Fitting a minibinder to a helix-turn-helix regulator

How can a small protein grip a surface that is part oily and part charged? The site considered here, on a helix-turn-helix transcriptional regulator from Actinomycetes, mixes nonpolar and aromatic side chains with arginines and a proline-rich loop. A partner must cover the nonpolar groups while repaying the polar ones for the water they lose. All structures and effects on binding described here come from computational prediction, and none from the laboratory.

Target sequence: MRETSLARMDCSIARTAEIIGDRWTLMIVRSMFAFKGLHRFEELRSELRIARNILSDRLGILIEHGIVEQRQYSDKPPRYEYHLTTAGKDLLPVILALLRWGDTYLMGEEGPPVILHHAECGHDMVPYLACSHCHQPVAARDVVGRDAASRRSPADLSGVSVDPTETGQEMEPPGGIEPPTFSLRVI

Starting binder, 67 residues: GITREDMKEYFRENLRMEGLTDEEITDDVLDEVIDNYVDPGIDDSMFEIEIVKMAVKFVEDYRKRNQ

Predicted starting complex, target first:
């Protein structure tokens, strides 16, 4: 069977999904956050009821990519706990986004099985994305993308000047460099 | 590093988890799996998780020859 790899796409989401984009990997990562606190092989296996060889394979991948680290807790033989690194902990927003979507669309009338609580402010919470500039919630229709300047070809930068007088429209200032045309890529 | 006795302890545990009985997990079985099923390129720190695949493969082969 031909294997399809997302790792070669020029897309951050595709490259991330190649590493963590299966149900077992996501559930392993979720299980290591403090609200579950599972760090030993058999704890993870029992919680997830996952085949041992699949768990072994996924942990190896997570260690290889620096998402999980080993911490030795026994000497003879050497035994390890598995903990999220800083990069692994930075997946919390991804895990919470999955939880919010599942709570909204998959739990039906019973509602969410777990209520999140924000310890610092003392309230139950629903996580959301906010813009780093204006701090307002982000809606899907408000997000557009463009190629980063370092990725534009010379042809994209050499625009054809549109003379407003030829079109009969009131002038926009003639720019020295045309603004980048939005060119949406696989995100 | 990881010693042969460490490997025996890991395999005794993992072969039991894959369904062999204590009576089946003899010293001869432990010697066989260590000598014939351990990948020589395994990083010692990764042995605890890499051993699982070896144990699975050994038990599959063991059960086929004892049908």
């Amino acid at each position: 069977m031909r294997e399809t790899s997302l790792a070669r796409m020029d897309c951050s989401i595709a490259r991330t999904a190649e590493i963590i984009g299966d149900r077992w990997t996501l559930m392993i990562v979720r299980s290591m956050f403090a609200f579950k606190g599972l760090h030993r092989f058999e704890e993870l296996r029992s919680e997830l009821r996952i085949a041992r060889n699949i768990l072994s394979d996924r942990l190896g991948i997570l260690i290889e990519h620096g998402i999980v680290e080993q911490r030795q807790y026994s000497d003879k033989p050497p035994r390890y706990e598995y903990h999220l690194t800083t990069a692994g902990k930075d997946l919390l927003p991804v895990i919470l986004a999955l939880l919010r979507w599942g709570d909204t669309y998959l739990m039906g009338e019973e509602g969410p099985p777990v209520i999140l609580h924000h310890a610092e402010c003392g309230h139950d919470m629903v996580p959301y994305l906010a813009c780093s500039h204006c701090h307002q919630p982000v809606a899907a229709r408000d997000v557009v993308g463009r190629d980063a300047a370092s990725r534009r070809s010379p042809a994209d930068l050499s625009g054809v000047s549109v003379d407003p007088t030829e079109t009969g429209q009131e002038m926009e200032p003639p720019g020295g460099i045309e603004p980048p045309t939005f060119s949406l890529r696989v995100i | 590093g990881i010693t042969r006795e460490d490997m025996k302890e890991y395999f005794r545990e993992n072969l039991r988890m894959e369904g062999l009985t204590d009576e089946e997990i003899t010293d001869d079985v432990l010697d066989e799996v260590i000598d014939n099923y351990v990948d020589p390129g395994i990083d010692d720190s990764m042995f605890e998780i890499e051993i699982v695949k070896m144990a699975v493969k050994f038990v599959e082969d063991y059960r086929k020859r004892n049908q």

In the starting model, the binder's first helix lies along the target's Pro77, Pro78, Arg79 and Arg52. Its third helix meets a patch that includes the target's Phe41, Ser56, Leu59, Tyr80 and Tyr82. Each trial mutates the best binder so far, called the template, and is judged against it.

1. Introduce methionine 17 to tyrosine and valine 52 to tyrosine, and what you get is a large predicted decline in binding. In the template, Met17 of the first helix rests on the target's Arg52, while Val52 of the third fits among the target's Phe41, Arg52, Asn53 and Ser56. The variant cannot be placed reliably. Two bulky rings may crowd this region, though neither can be blamed individually.

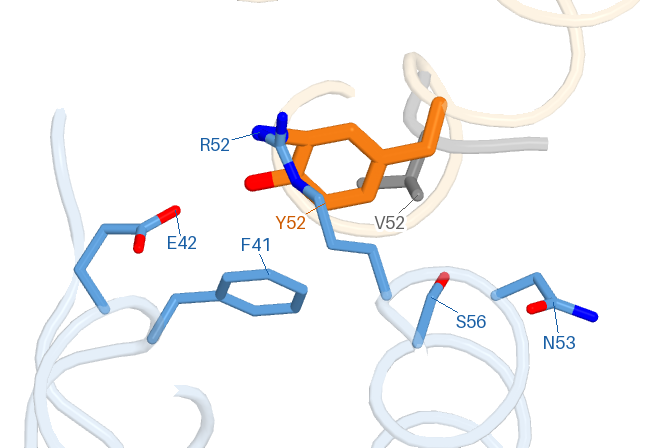
Valine 52 to tyrosine near the target's Phe41, Arg52, Asn53 and Ser56, with the old side chain gray, the new one orange and target residues blue. Throughout, dashed lines are the polar contacts of just the one model drawn; the description keeps to bonds found in a majority of the models.

2. With asparagine 14 to aspartate and isoleucine 49 to leucine in place, the binder is predicted to bind better. In the first helix, position 14 exchanges a hydrogen bond to the target's Arg52 for a salt bridge. In the third, Leu49 keeps isoleucine's contacts with the target's Phe41, Ser56, Leu59 and Tyr82. The binder's Tyr10 and Glu48 also gain contacts with the target's Arg79. Charge pairing, a better nonpolar fit or both may be responsible. Both mutations enter the template.

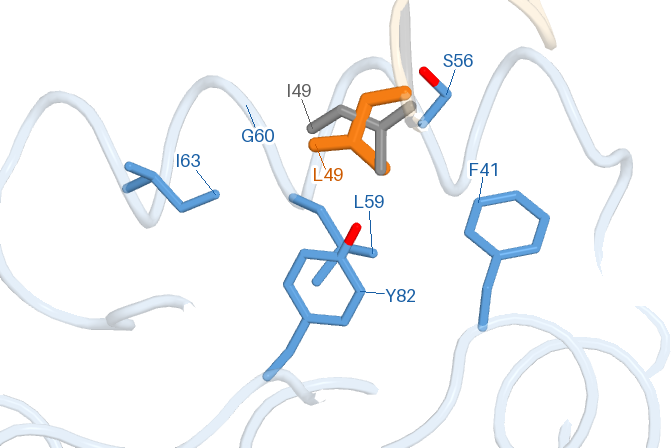
Isoleucine 49 to leucine, with the target's Phe41, Ser56, Leu59 and Tyr82.

3. For tyrosine 10 to isoleucine with leucine 49 back to isoleucine, modelled affinity falls far below the template's. Tyr10, in the first helix, lies against the target's Pro77, Pro78 and Arg79 and hydrogen-bonds to the Pro78 backbone. Ile10 reaches only Pro77. Position 49 keeps its partners, so the missing ring and hydroxyl are the likelier cause, although the reversal may contribute.

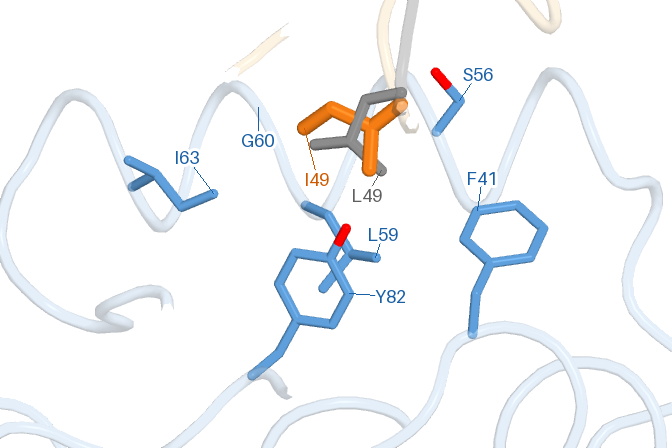
Leucine 49 to isoleucine, with the target's Phe41, Ser56, Leu59 and Tyr82.

4. The expected effect of glutamate 48 to asparagine is strongly detrimental. From the third helix, Glu48 leans on the target's Arg79 and Tyr80, forms a salt bridge with Arg79, and hydrogen-bonds to Tyr82 and the Tyr80 backbone. With Asn48, no dependable binding arrangement emerges. A shorter, neutral side chain presumably cannot sustain this network.

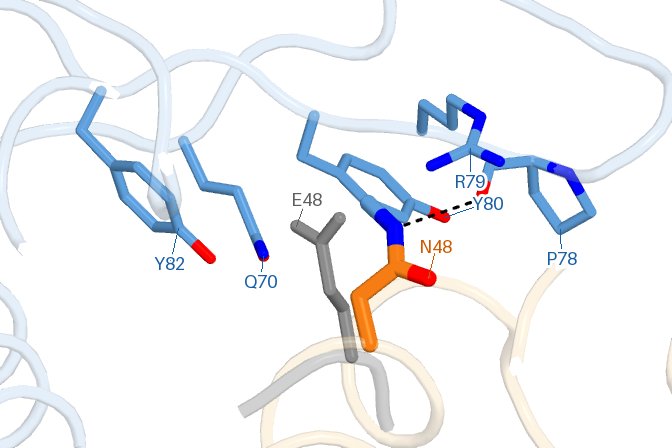
Glutamate 48 to asparagine, with the target's Arg79, Tyr80 and Tyr82.

5. Introduce tyrosine 10 to tryptophan, and predicted binding drops steeply. Trp10 still covers the target's Pro77 and Pro78, but it loses both the Arg79 contact and the hydrogen bond to the Pro78 backbone. Aromatic rings generally sit well on prolines, yet that alone seems insufficient here. The position of tyrosine's hydroxyl probably matters too.

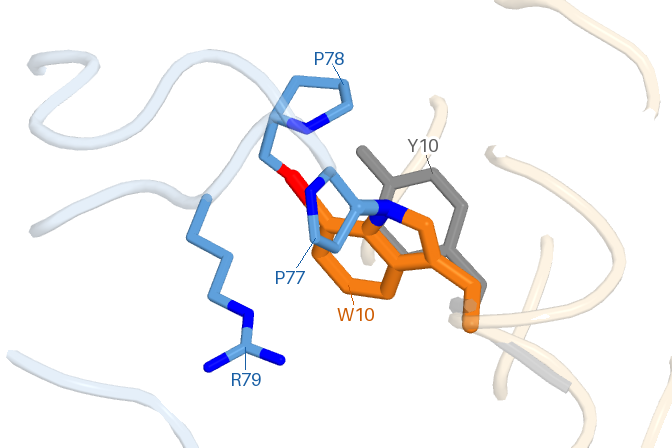
Tyrosine 10 to tryptophan, with the target's Pro77, Pro78 and Arg79.

6. With methionine 17 to aspartate in place, the model suggests that the binder binds worse. Like methionine, Asp17 touches the target's Arg52, and it adds a salt bridge to it. However, it also brings a negative charge close to the target's Glu42. Repulsion and the loss of methionine's long nonpolar chain plausibly outweigh the new pairing. A charge must suit all its neighbours.

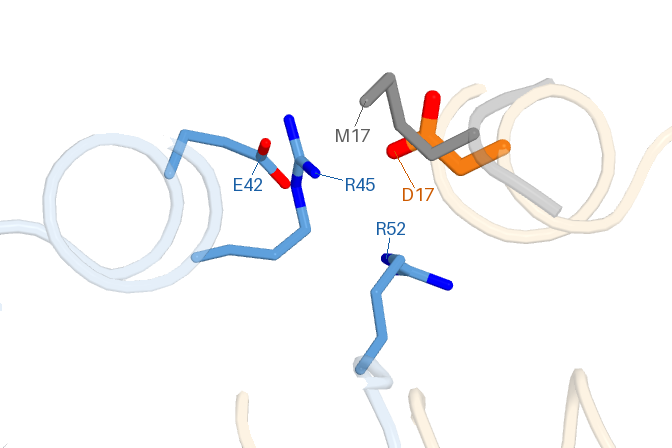
Methionine 17 to aspartate, with the target's Glu42, Arg45 and Arg52.

7. For tyrosine 10 to methionine with aspartate 14 to glutamine, computed affinity declines greatly. Of tyrosine's three partners on the target, Met10 retains only Pro77, and the backbone hydrogen bond is gone. Neutral Gln14 merely grazes the target's Arg52, where aspartate forms a salt bridge. The first helix thus loosens at two points, whose costs cannot be separated.

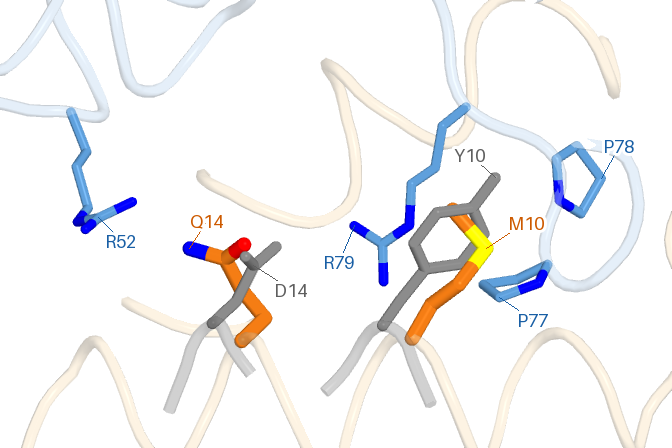
Tyrosine 10 to methionine and aspartate 14 to glutamine, with the target's Arg52, Pro77, Pro78 and Arg79.

8. The predicted effect of lysine 53 to isoleucine is beneficial. In the third helix, Lys53 lies against the target's Asp57 without forming a salt bridge. Ile53 settles instead on the target's Ser56, beside the patch that the binder's Leu49 and Val52 occupy. A compact nonpolar side chain probably extends that packing and is cheaper to strip of water than lysine. The mutation joins the template.

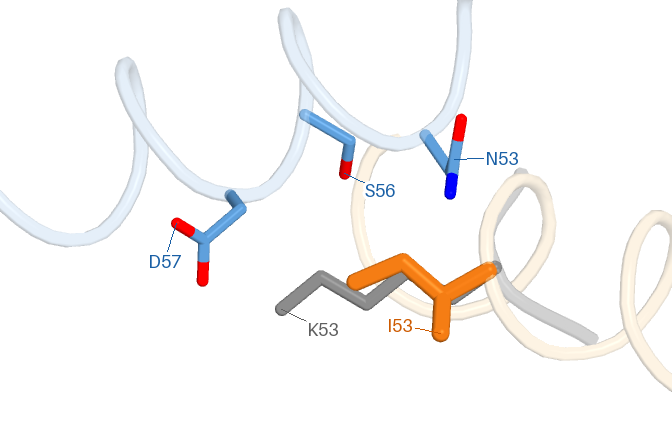
Lysine 53 to isoleucine, with the target's Asn53, Ser56 and Asp57.

9. Introduce aspartate 28 to alanine, and the prediction shows no real shift in binding. This position lies in the second helix, where neither side chain makes lasting contact with the target, so the lost charge apparently matters little. The template keeps Asp28.

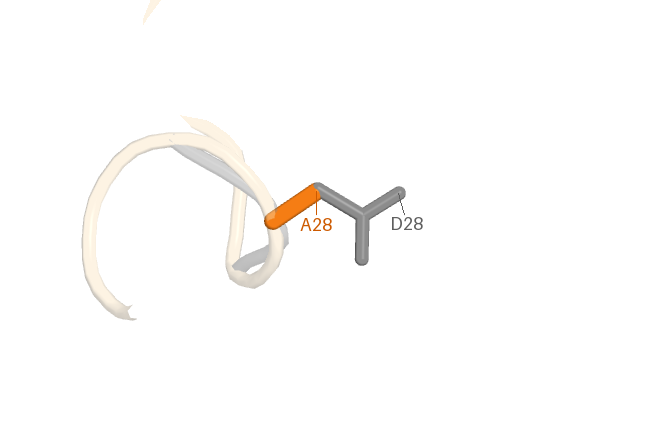
Aspartate 28 to alanine, with no target residue near enough to be drawn.

10. With serine 45 to valine and leucine 49 to glycine in place, the binder is expected to bind far worse. In the template's third helix, Ser45 hydrogen-bonds through its backbone to the target's Gln70, and Leu49 fills the space by the target's Phe41, Ser56, Leu59 and Tyr82. The model finds no convincing placement for the variant. Glycine would empty that space and tends to weaken helices, though valine may share the blame.

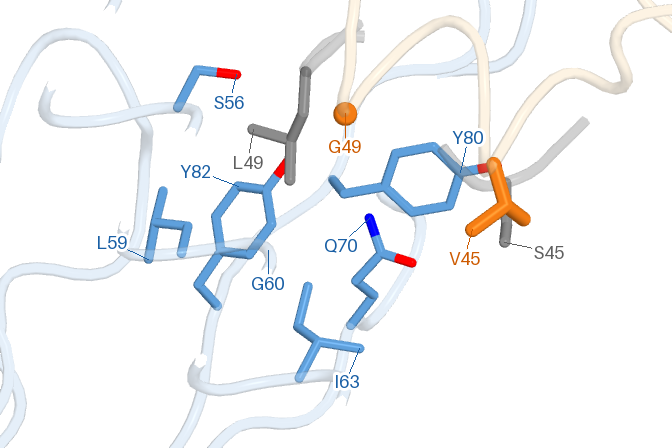
Leucine 49 to glycine and serine 45 to valine, laid onto the template's pose, with the target's Ser56, Leu59, Gln70 and Tyr82.

11. For methionine 7 to glutamine with methionine 17 to leucine, predicted affinity falls well below the template's. Position 7, in the first helix, has no persistent target contact before or after, and Leu17 rests on the target's Arg52 as methionine does. The contacts do not explain the loss.

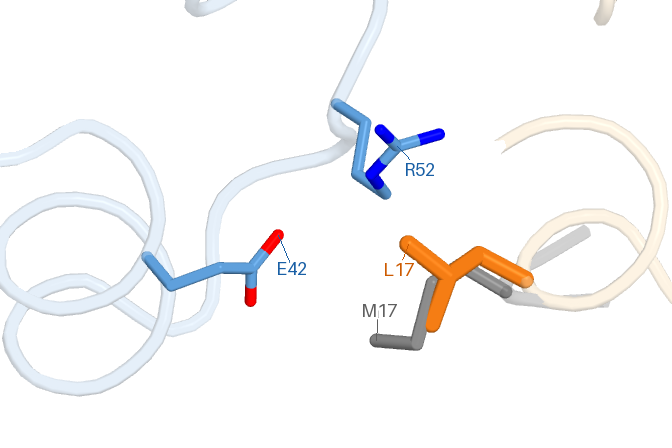
Methionine 17 to leucine, with the target's Glu42 and Arg52.

12. The modelled effect of tyrosine 10 to isoleucine with glutamate 48 to leucine is severely detrimental. Both original side chains hydrogen-bond to the target's backbone and engage its Arg79. Their nonpolar replacements can form neither side-chain hydrogen bonds nor salt bridges, which may be why the binder's position becomes uncertain.

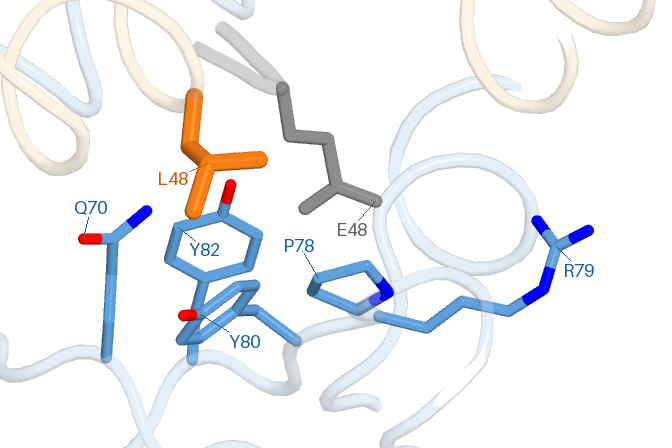
Glutamate 48 to leucine, with the target's Arg79, Tyr80 and Tyr82.

13. Introduce valine 33 to alanine and phenylalanine 47 to alanine, and predicted binding improves. These positions, in the second and third helices respectively, make no sustained contact with the target in either form, so the contacts offer no explanation. Alanine favors helices and might let the binder's own fold settle differently, but that is conjecture. Both mutations are carried forward.

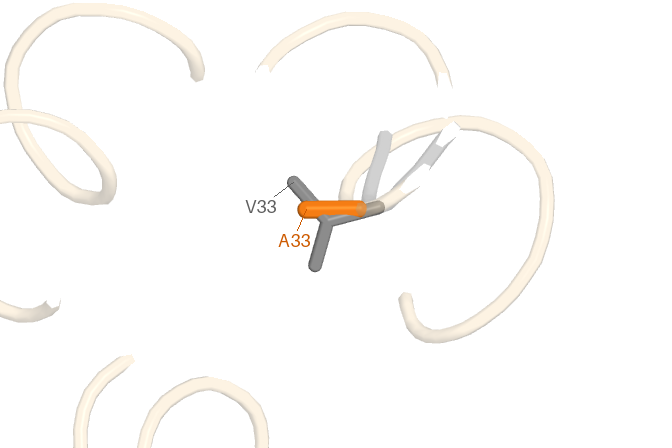
Valine 33 to alanine, with no target residue near enough to be drawn.

14. With aspartate 44 to valine and valine 52 to isoleucine in place, the binder is predicted to bind about the same. In the third helix, Asp44 brushes the target's Tyr80, and Val44 only skims Tyr80 and Pro78. Ile52 keeps valine's contacts with the target's Phe41, Arg52 and Ser56, while the binder's Ile2 loses touch with Pro78. There seems to be room for one more carbon at position 52, with no evident reward. The template is unchanged.

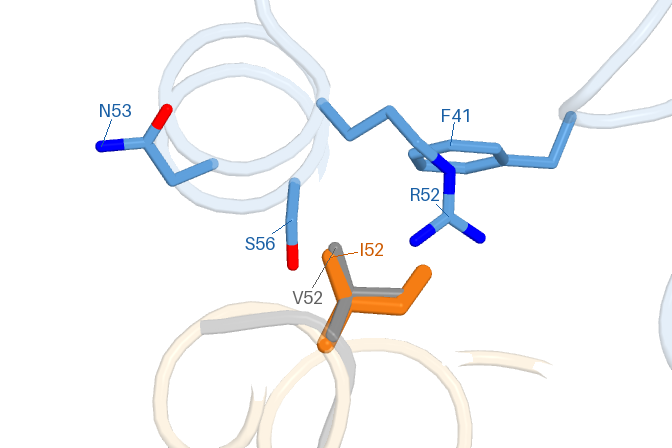
Valine 52 to isoleucine, with the target's Phe41, Arg52, Asn53 and Ser56.

15. For glutamate 48 to arginine, computed affinity declines sharply. Arg48 still lies on the target's Tyr80, but it loses glutamate's salt bridge and hydrogen bonds and puts a positive charge near the target's Arg52. The binder shifts, and its Tyr10 parts from the target's Arg79. As with asparagine and leucine, the likely problem is the missing carboxylate, here compounded by repulsion.

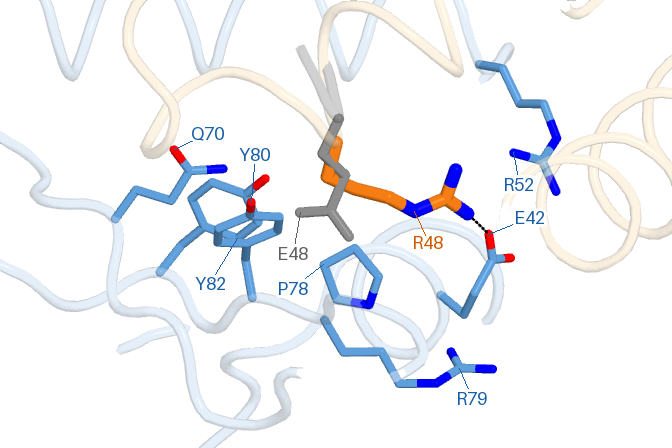
Glutamate 48 to arginine, with the target's Arg52, Arg79, Tyr80 and Tyr82.

16. The expected effect of tyrosine 10 to tryptophan with leucine 49 to phenylalanine is strongly detrimental. Tyr10's hold on the target's proline loop and Leu49's fit in the nonpolar patch give way to a complex that cannot be modelled with confidence. Phenylalanine may be too bulky, but Trp10 is already costly alone, so the evidence against Phe49 is weak.

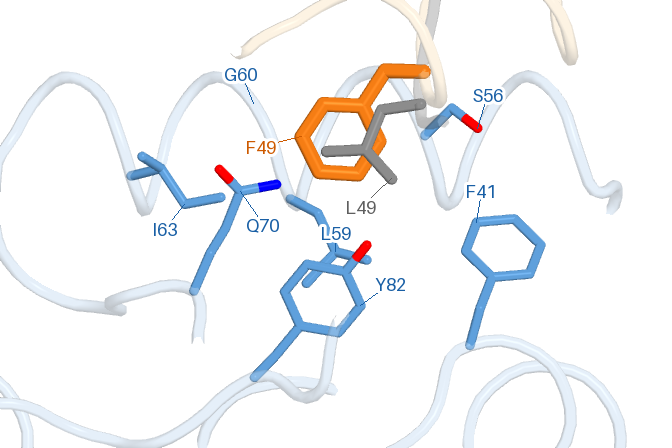
Leucine 49 to phenylalanine, with the target's Phe41, Ser56, Leu59 and Tyr82.

17. Introduce leucine 49 to valine, and what you get is a large predicted loss of binding. Val49 preserves the backbone hydrogen bond to the target's Ser56 and still touches Ser56, Leu59 and Tyr82, but it no longer reaches Phe41. One carbon shorter than leucine, it probably leaves the patch underfilled.

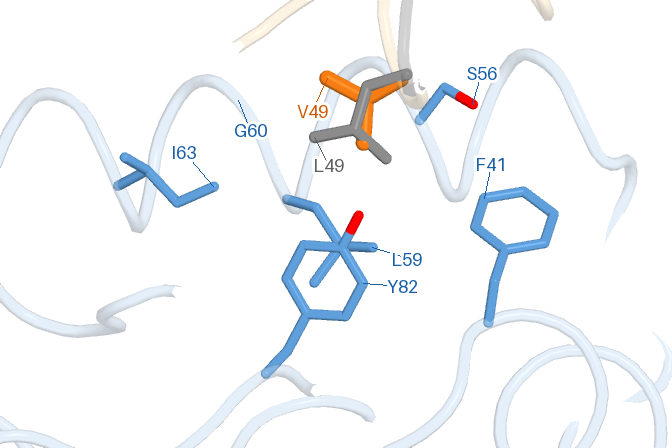
Leucine 49 to valine, with the target's Phe41, Ser56, Leu59 and Tyr82.

The best design overall is the template from trial 13, which carries Asp14, Ala33, Ala47, Leu49 and Ile53. It is predicted to bind far better than the starting binder, and its interface is modelled with confidence.

Final binder: GITREDMKEYFREDLRMEGLTDEEITDDVLDEAIDNYVDPGIDDSMAELEIVIMAVKFVEDYRKRNQ

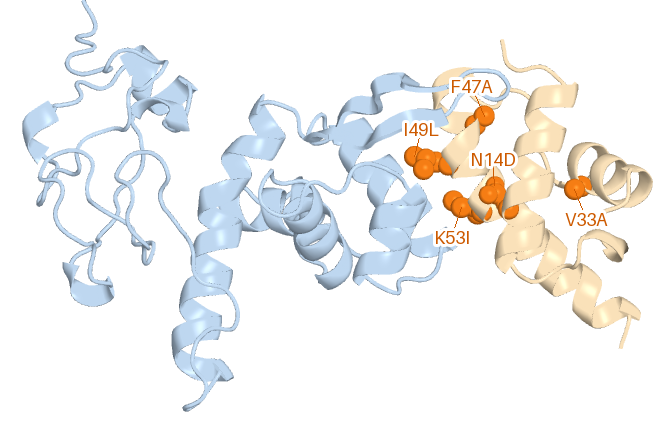
The whole final complex, with the target pale blue, the binder pale orange and the side chains that differ from the start as orange spheres.

For this target, the predictions favor two polar anchors beside a closely fitted nonpolar patch. Binder position 10 prefers tyrosine, whose ring covers the target's Pro77 and Pro78 and which hydrogen-bonds to the loop's backbone. Position 48 prefers glutamate, which links the target's Arg79, Tyr80 and Tyr82. Leucine at 49 spans the target's Phe41, Leu59 and Tyr82, supported by valine or isoleucine at 52 and isoleucine at 53. Near the target's Arg52, the models favor keeping the binder's Met17. They also favor Asp14, though less surely, since it is introduced together with Leu49 and its salt bridge is absent from the final model. The paired alanines at 33 and 47 help for reasons the contacts do not reveal.

The same predictions argue against replacing either anchor, shortening the side chain at 49, placing a negative charge at 17 beside the target's Glu42, or putting a positive one at 48 among its arginines. Large rings at 17, 49 and 52 are also suspect, although they appear only in combination with other mutations.